# Substitutions in a minibinder against damage-inducible protein DinB

The starting design was a 64-residue minibinder of three helices, modelled against damage-inducible protein DinB from Terriglobia. Every structure and binding outcome here was a prediction from a modelled interface, not a measurement.

Target sequence: MNPAEAKGIANMWIEGIEREYETTKKVVAAIPESQLDFKLGDKGRTMRELAWHLVASEAWFADGIIKGDFSHAEAAAPAGGVSAMTAFYNNELPGKIAKVKQLSGDDLSKIINFFGVMQVPNVMLLGFWNNHSIHHRGQLSTYLRAVNAHVPSIYGGSADEPFQMPAGA

Starting design: SIFEEILFDGDDLEFFLAMMRRDPKFMKKYAKRKGFSEETIEIFQEVLDQLDRLLEEVRERNRQ

A model of the two together, with the target as the first chain:
């Protein structure tokens, strides 16, 4: 991939990630502490597990893109509840996003062996990060409605645009 | 696979792979319109082809 073109593509996806970060922060903060053990169905994730996977996976994607290597694990869930998960997200993600913004076109055009299943340019993983986060945030919003929590309504049209785009399925 | 274990439970993986195809598909069209290099356009096609293969593998497994 051409490095200058990779950098231009990255700037586009980073803008999206920054907008989605503000929405995700509000949705996670809206979780009632008393509902962290709620499950939608017998075999689903709990509210706690879903919320933690959402925020930890963003850090995981960010760290992998920064390193050009995805062999690390997701961070372990903190002790505590909503405040601990919110603190992780607020404290860790802005610095990681800033580091992603500083990546060169050469860093972004690097082909990643993604778990031996895909060969993808590093910049493409910004898109995968954003898609993954929007997907799980949609699930989390459904959990909030199921427990009658108030879902923050900060959706400008862009927060839901990936779900309105033509699906390949 | 470890991909499934880290990113998704098995029930969501098919849906997410189908959704992920939209990025390289859109970016290929965008890159052509903007006059991006053939190297960059080709990489988006290669990502799309790999996602199509992964998606078919997951669909076959889910059919049992």
């Amino acid at each position: 991939m051409n490095p200058a073109e990779a950098k231009g593509i990255a700037n586009m996806w980073i803008e999206g990630i920054e907008r989605e970060y503000e929405t995700t922060k509000k949705v996670v903060a809206a979780i009632p502490e008393s509902q962290l053990d709620f499950k939608l169905g017998d075999k689903g994730r709990t509210m706690r597990e879903l919320a933690w996977h959402l925020v930890a996976s963003e850090a995981w994607f960010a760290d992998g893109i920064i390193k050009g290597d995805f062999s690390h694990a997701e961070a372990a869930a903190p002790a505590g509840g909503v405040s601990a998960m919110t603190a992780f997200y607020n404290n860790e993600l802005p610095g990681k996003i800033a580091k992603v913004k500083q990546l060169s076109g050469d860093d972004l055009s690097k082909i990643i062996n993604f778990f031996g299943v895909m060969q993808v340019p590093n910049v493409m993983l910004l898109g995968f990060w954003n898609n993954h986060s929007i997907h799980h945030r949609g699930q989390l919003s459904t959990y909030l409605r199921a427990v009658n929590a108030h879902v923050p309504s900060i959706y400008g049209g862009s927060a839901d645009e990936p779900f309105q785009m033509p699906a390949g399925a | 696979s470890i991909f499934e274990e880290i990113l998704f439970d098995g029930d969501d993986l098919e849906f997410f792979l189908a959704m992920m195809r939209r990025d390289p598909k859109f970016m290929k069209k965008y890159a052509k319109r903007k006059g991006f290099s053939e190297e960059t356009i080709e990489i988006f096609q290669e990502v799309l082809d790999q996602l199509d293969r992964l998606l078919e593998e997951v669909r076959e497994r889910n059919r049992q």

Binder helix 1 lay against the target's aromatic W60, F61, F114 and F115. Helix 2 followed the target helix bearing F128, N131, H132 and H135. The next loop and helix 3 covered the target's N-terminal M1, E5 and I9 and its stretch from M118 to M124. This design was the first baseline, and each candidate was built on and compared with the baseline of the time.

## The target's N-terminus and aromatic patch

The first candidate combined F8W and F44W. Loop residue F8 had touched target H132, and F44 in helix 3 had met target M1, I9 and M124. In this variant, the predicted bond with the target was weaker than in the baseline. Both tryptophans kept those partners and W44 added target W13, but binder I2, I6 and L51 lost contact with target F115, W60 and F128, respectively. Extra bulk may have disturbed the seating elsewhere.

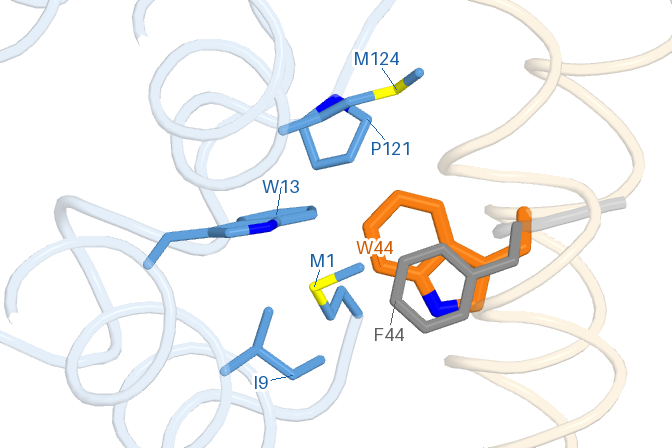
F44W beside target M1, I9, W13 and M124, with the old side chain gray, the new one orange and target residues blue. Here and below, any dashes link polar atoms that lie close in one sampled model; only those that persist from model to model count as bonds in the text.

F16I and T40H came next. F16 in helix 2 had rested on target N131 and H132, while T40 in helix 3 touched target M1 and hydrogen-bonded to E5 and the N2 backbone. The pair was predicted to disfavor binding. The binder sat differently, with I16 lacking a steady partner and H40 bonding to target H132 and H136. Either substitution could have undermined the original placement.

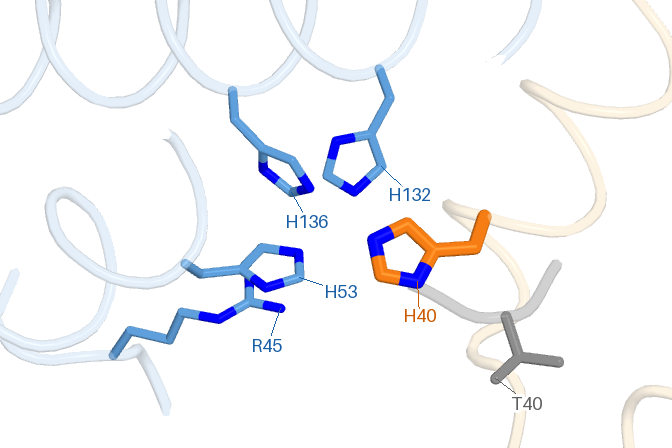
T40H near target H132 and H136, with the old binder laid onto the new pose.

R21Y changed a helix 2 residue with no steady target contact, and E39M a helix 3 residue hydrogen-bonded to the backbone of target M1. With both in place, binding was expected to decrease relative to the baseline. The binder took another pose, with M39 against target H135 and H136. Methionine could not replace the carboxylate's hydrogen bond, which perhaps helped release the N-terminal site.

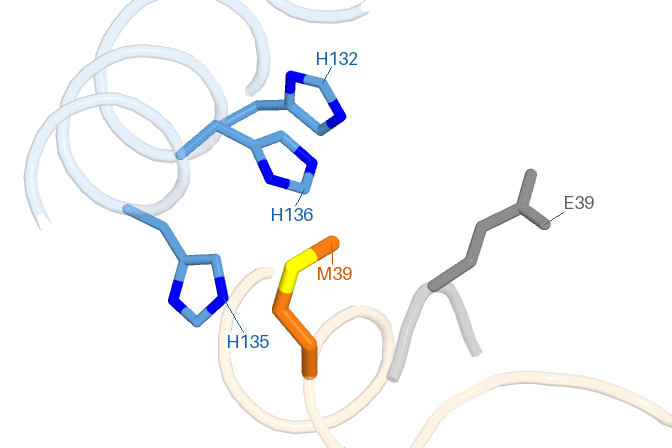
E39M near target H135 and H136, with the old binder overlaid on the new pose.

F3L, M27L and L54A altered one residue in each helix. F3 had contacted target F114 and F115, M27 target I9, M12 and W13, and L54 target M118. Predicted binding stayed put, and the baseline was kept. L3 retained target F114, L27 traded target M12 for M124, and A54 had no lasting contact. Binder L7 also lost its backbone hydrogen bonds, so these interactions seemed to allow some give.

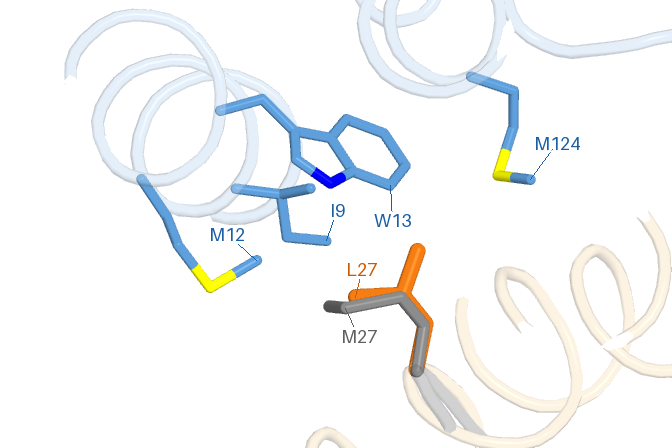
M27L among target I9, M12, W13 and M124.

S37Y and T40R replaced the loop serine and helix 3 threonine that both hydrogen-bonded to target E5. Judged against the baseline, the variant's modelled hold was far looser. The binder could not be placed reliably, leaving its new contacts unknown. Large side chains probably fitted poorly where small hydroxyl-bearing ones had approached the glutamate.

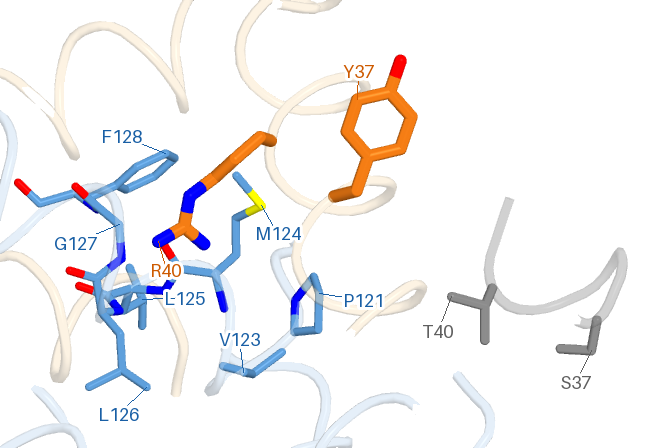
S37Y and T40R laid onto the earlier pose, with target P121, M124 and F128 among the residues drawn.

## Around target H132 and H53

F16W and M20N both lay in helix 2, where F16 had touched target N131 and H132, and M20 target F128. In this variant, the computed bond with the target was stronger, and it became the baseline. W16 kept the old partners, added target F128 and hydrogen-bonded to its backbone. N20 stayed on target F128 and bonded to N131. Adding hydrogen bonds while preserving this packing likely helped, though neither substitution was tested alone.

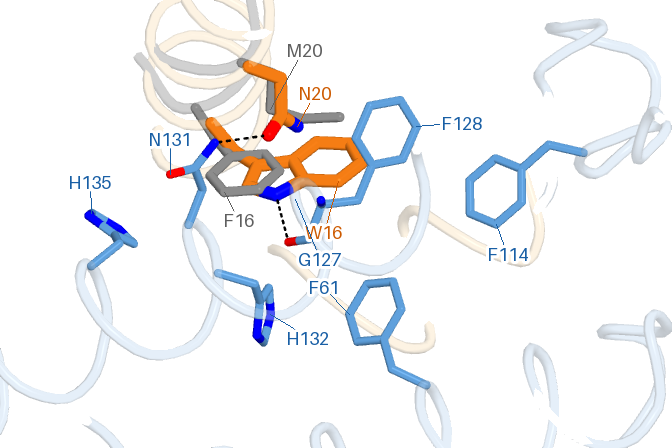
F16W and M20N with target F114, F128, N131 and H132.

I6W and L7M in helix 1 came with Y30F in helix 2. I6 had touched target E74, L7 had met target W60 and bonded through its backbone to H53 and H132, and Y30 had no steady partner. Together they were predicted to favor binding, and all were carried forward. In a shifted pose, W6 lay among target H53, W60, F61, F115 and H132, hydrogen-bonding to E74 and, through its backbone, H53. M7 met target H132, and F30 target M12. An indole plausibly suited this aromatic site with its acidic neighbor, but its share of the gain was not isolated.

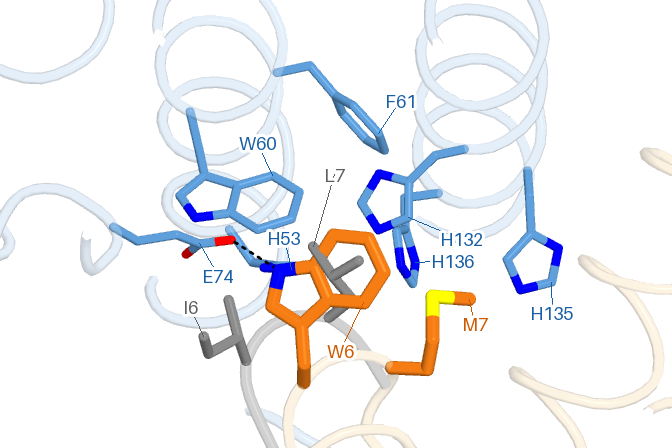
I6W and L7M with target H53, W60, F61, E74 and H132.

M19Y was paired with Q50F. M19 in helix 2 had touched target N131 and I134, and Q50 in helix 3 had lain along target M118 and Q119, bonding to the latter's backbone. Binding was expected to decrease sharply relative to the baseline. Y19 lost target I134, F50 kept its packing without the hydrogen bond, and binder W6 lost target F61 and F115. The rigid rings may have fitted less well than the flexible side chains.

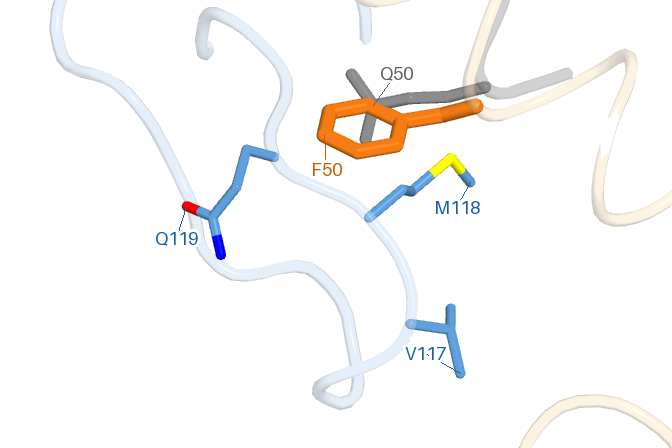
Q50F beside target V117, M118 and Q119.

F3V, E5G and F26L followed. F3 had contacted target F114, F115 and V117, whereas binder E5 in helix 1 and F26 in helix 2 had no steady partners. Predicted binding went down. The pose changed, and none of the new residues held a target contact. Valine and glycine both form helices relatively poorly, so helix 1 may have been unsettled.

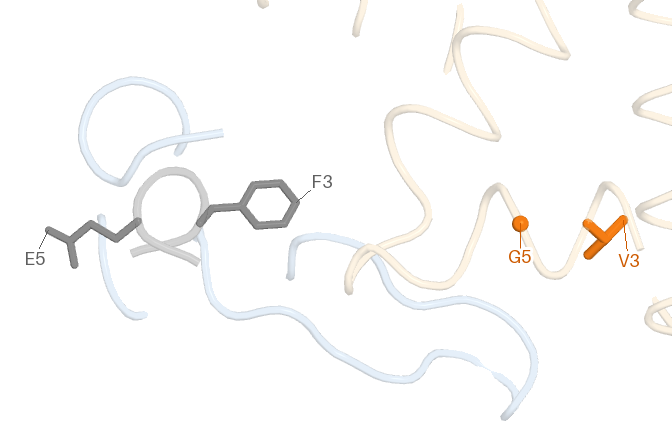
F3V and E5G with the old binder laid onto the new pose and no target residue close enough to draw.

D23W and E39W replaced two acidic residues. D23 in helix 2 had touched target W13 and bonded to N131, and E39 had bonded to the target M1 backbone. Against the baseline, the predicted hold was far looser. W23 still met target W13, and W39 met target M1 and N2, but both hydrogen bonds were gone. Packing apparently could not stand in for them.

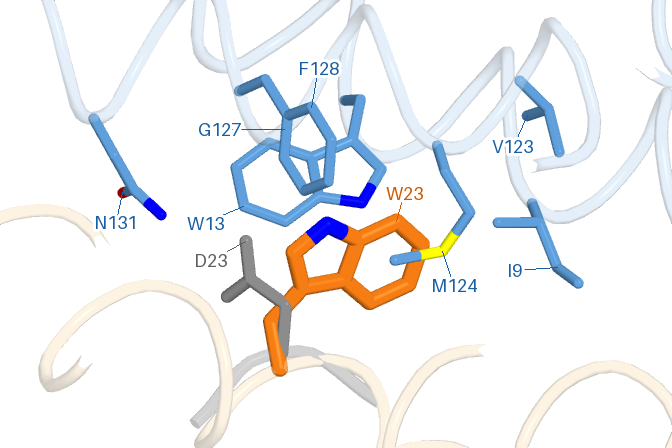
D23W near target I9, W13, M124 and N131.

## Beside target I9 and M124

M27H was combined with F44W. M27 had touched target I9, and F44 target M1, I9 and M124. In this variant, the predicted bond was about as strong as in the baseline, which stood. H27 met target W13, as did W44 alongside its old partners, while binder F8 lost target L50, H53 and H136. Gains and losses may have cancelled.

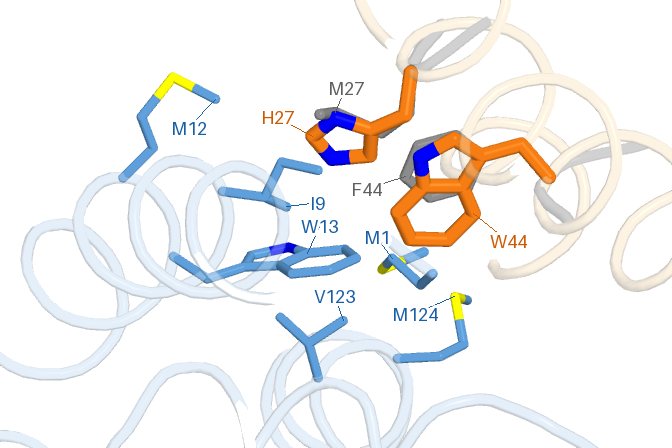
F44W and M27H with target M1, I9, W13 and M124.

P24N changed a helix 2 proline resting on target M124, and T40I the threonine bonded to target N2 and E5. The pair had a roughly neutral influence on modelled binding and was not kept. N24 only grazed the target, while I40 nestled against target M1, E5 and I9. The hydrogen bonds of T40 thus seemed dispensable when a similarly branched residue took its place and binder S37 remained.

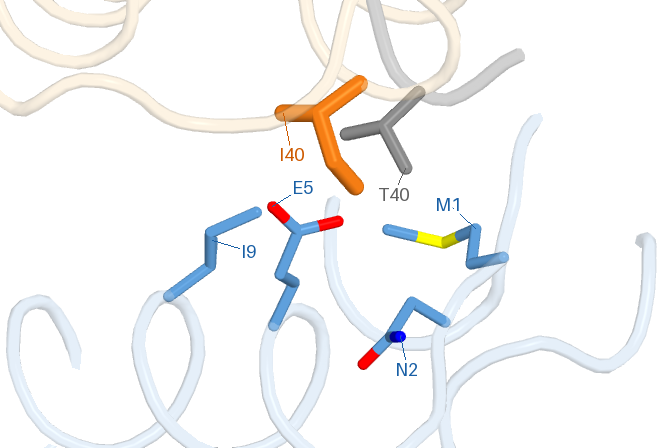
T40I beside target M1, N2, E5 and I9.

## From the aromatic site to target M118

W6R replaced the tryptophan among the target's aromatic rings, and L51V a helix 3 leucine on target M118 and F128. With these substitutions, binding was expected to fall far below the baseline. The binder lay differently, with R6 lacking a steady partner and V51 on target M124. Loss of the indole's broad packing was the likelier cause, though V51 may have contributed.

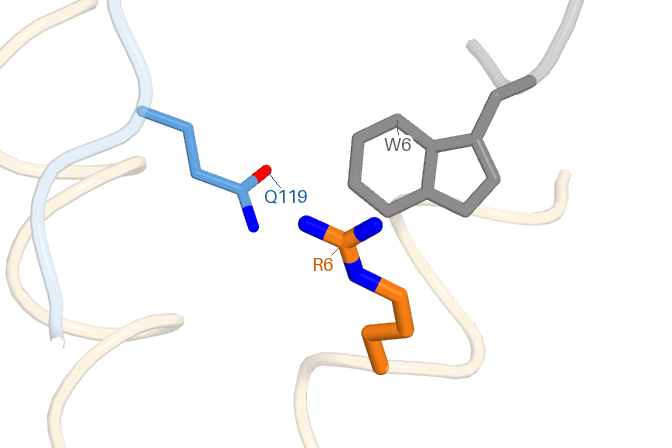
W6R and target Q119, with the old binder superposed on the new pose.

F8G and P24S came together. F8 had leaned on target R45, L50, H53 and H136, and P24 on target M124. Predicted binding went up, and this candidate became the baseline. G8 and S24 only brushed the target, but the backbones of binder W6 and M7 gained hydrogen bonds to target R45, and that of M7 to target H136. A small, flexible loop residue may have let the main chain settle closer, although an effect of S24 could not be excluded.

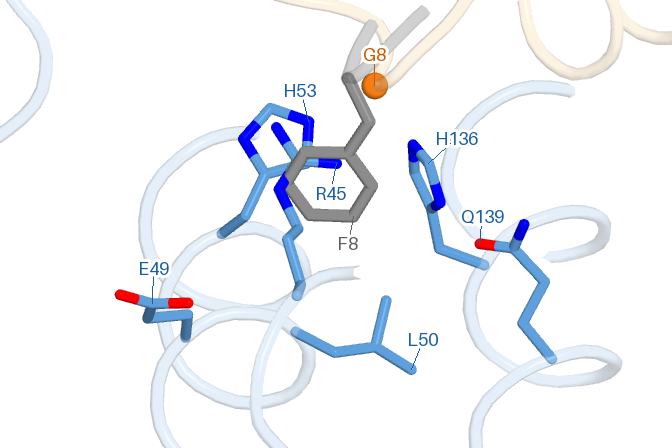
F8G with target R45, L50, H53 and H136.

M7H was paired with L51K. M7 had touched target H132 while making those backbone bonds, and L51 had touched target M118. Judged against the baseline, the computed hold was far looser. H7 made only glancing contact and lost the bonds, while K51 lay on target M118 and F128. Weaker anchoring of helix 1, a charge on a nonpolar surface, or both could have been responsible.

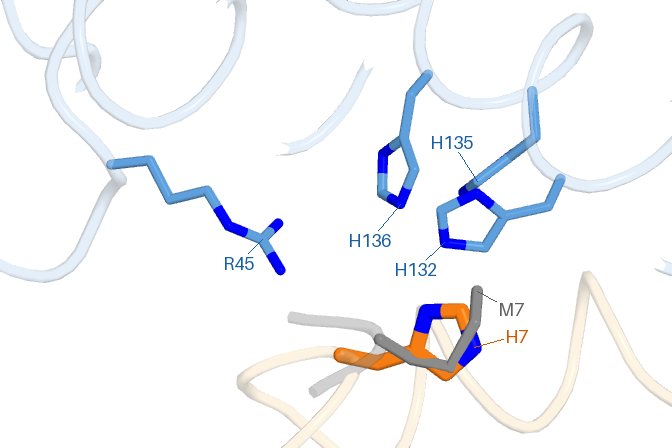
M7H near target R45, H132, H135 and H136.

I43V and L51H both sat in helix 3, where I43 had met target M1 and P121, and L51 target M118. In this variant, the predicted bond was about as strong as in the baseline, which was retained. Both residues kept their partners, and H51 added target F128. These sites apparently tolerated modest changes in shape.

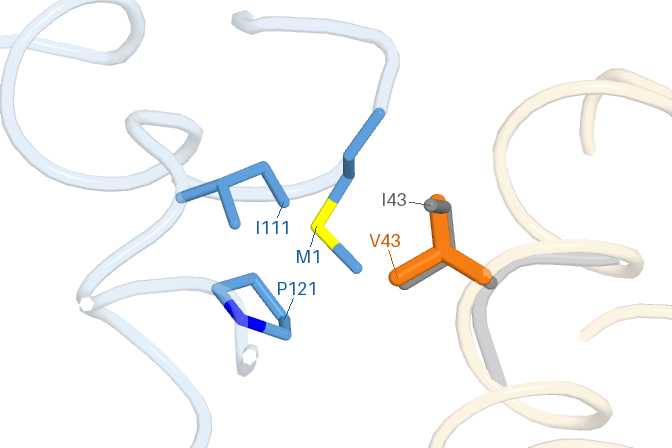
I43V beside target M1, I111 and P121.

R22M, V47T and L51I followed. R22 in helix 2 had no steady partner, V47 in helix 3 had touched target V120 and M124, and L51 target M118. The set was predicted to be about neutral for binding and was not adopted. M22 stayed free of the target, T47 kept only target V120, and I51 made faint contact. Binder W16 gained target M118, possibly offsetting the thinner packing.

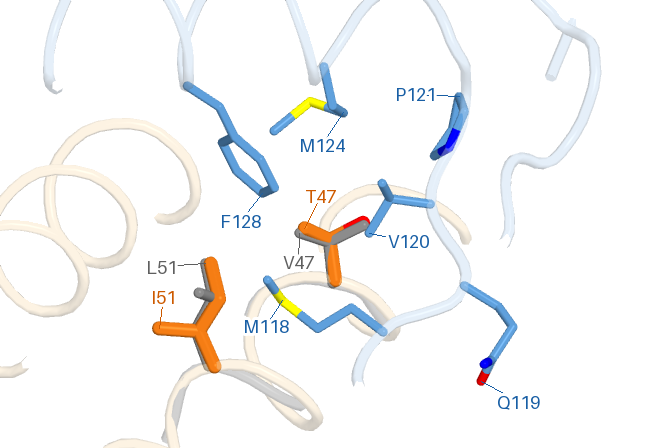
V47T and L51I with target M118, V120, M124 and F128.

F3I came with D12T and E39D. F3 had covered target F114, F115 and V117, D12 in helix 2 had bonded to target H135 and Q139, and E39 to the target M1 backbone. Binding was expected to stay about level with the baseline, which stood. I3 kept target F115, T12 kept the bond to target Q139, and D39 scarcely reached target M1. The contacts did not explain why these losses cost so little.

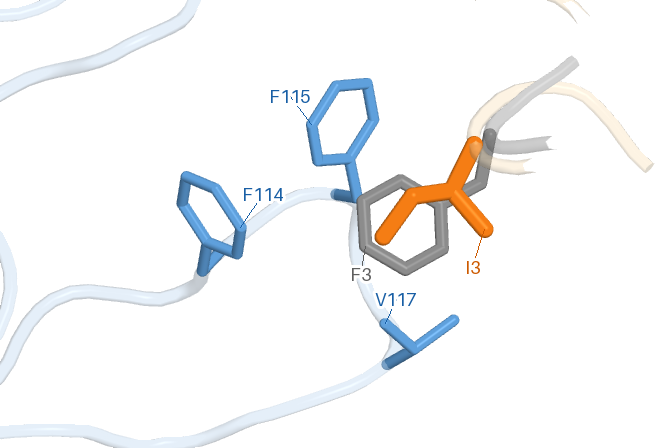
F3I beside target F114, F115 and V117.

## The whole interface

The best design carried I6W, L7M, F8G, F16W, M20N, P24S and Y30F. It was predicted to bind far better than the start, with a confidently modelled interface.

Final design: SIFEEWMGDGDDLEFWLAMNRRDSKFMKKFAKRKGFSEETIEIFQEVLDQLDRLLEEVRERNRQ

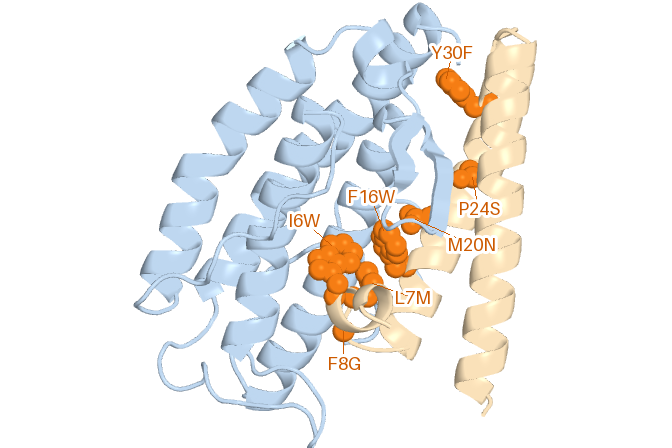
The final complex, with the target pale blue, the binder pale orange and side chains that differ from the start as orange spheres.

The predictions favored tryptophans that both packed and hydrogen-bonded: binder W6 among target H53, W60, F61 and E74, and binder W16 against target F128, N131 and H132. They also favored methionine at binder position 7 and glycine at 8, with the nearby backbone free to reach target R45 and H136. Because substitutions always came in groups, these individual roles remained inferences.

Polar side chains suited the target's exposed hydrogen-bonding groups, with binder N20 and D23 facing target N131, S37 facing target E5, and Q50 facing the target Q119 backbone. Binder position 39 fared best when acidic, and 40 as threonine or isoleucine. The mostly nonpolar packing at binder positions 3, 27, 43, 47 and 51 accepted several moderate changes without predicted gain.

The predictions disfavored candidates that put bulky rings in place of polar binder residues 23, 37, 39 or 50, removed the aromatic residue at 6 or 16, introduced positive charge at 6, 40 or 51, or placed glycine within helix 1.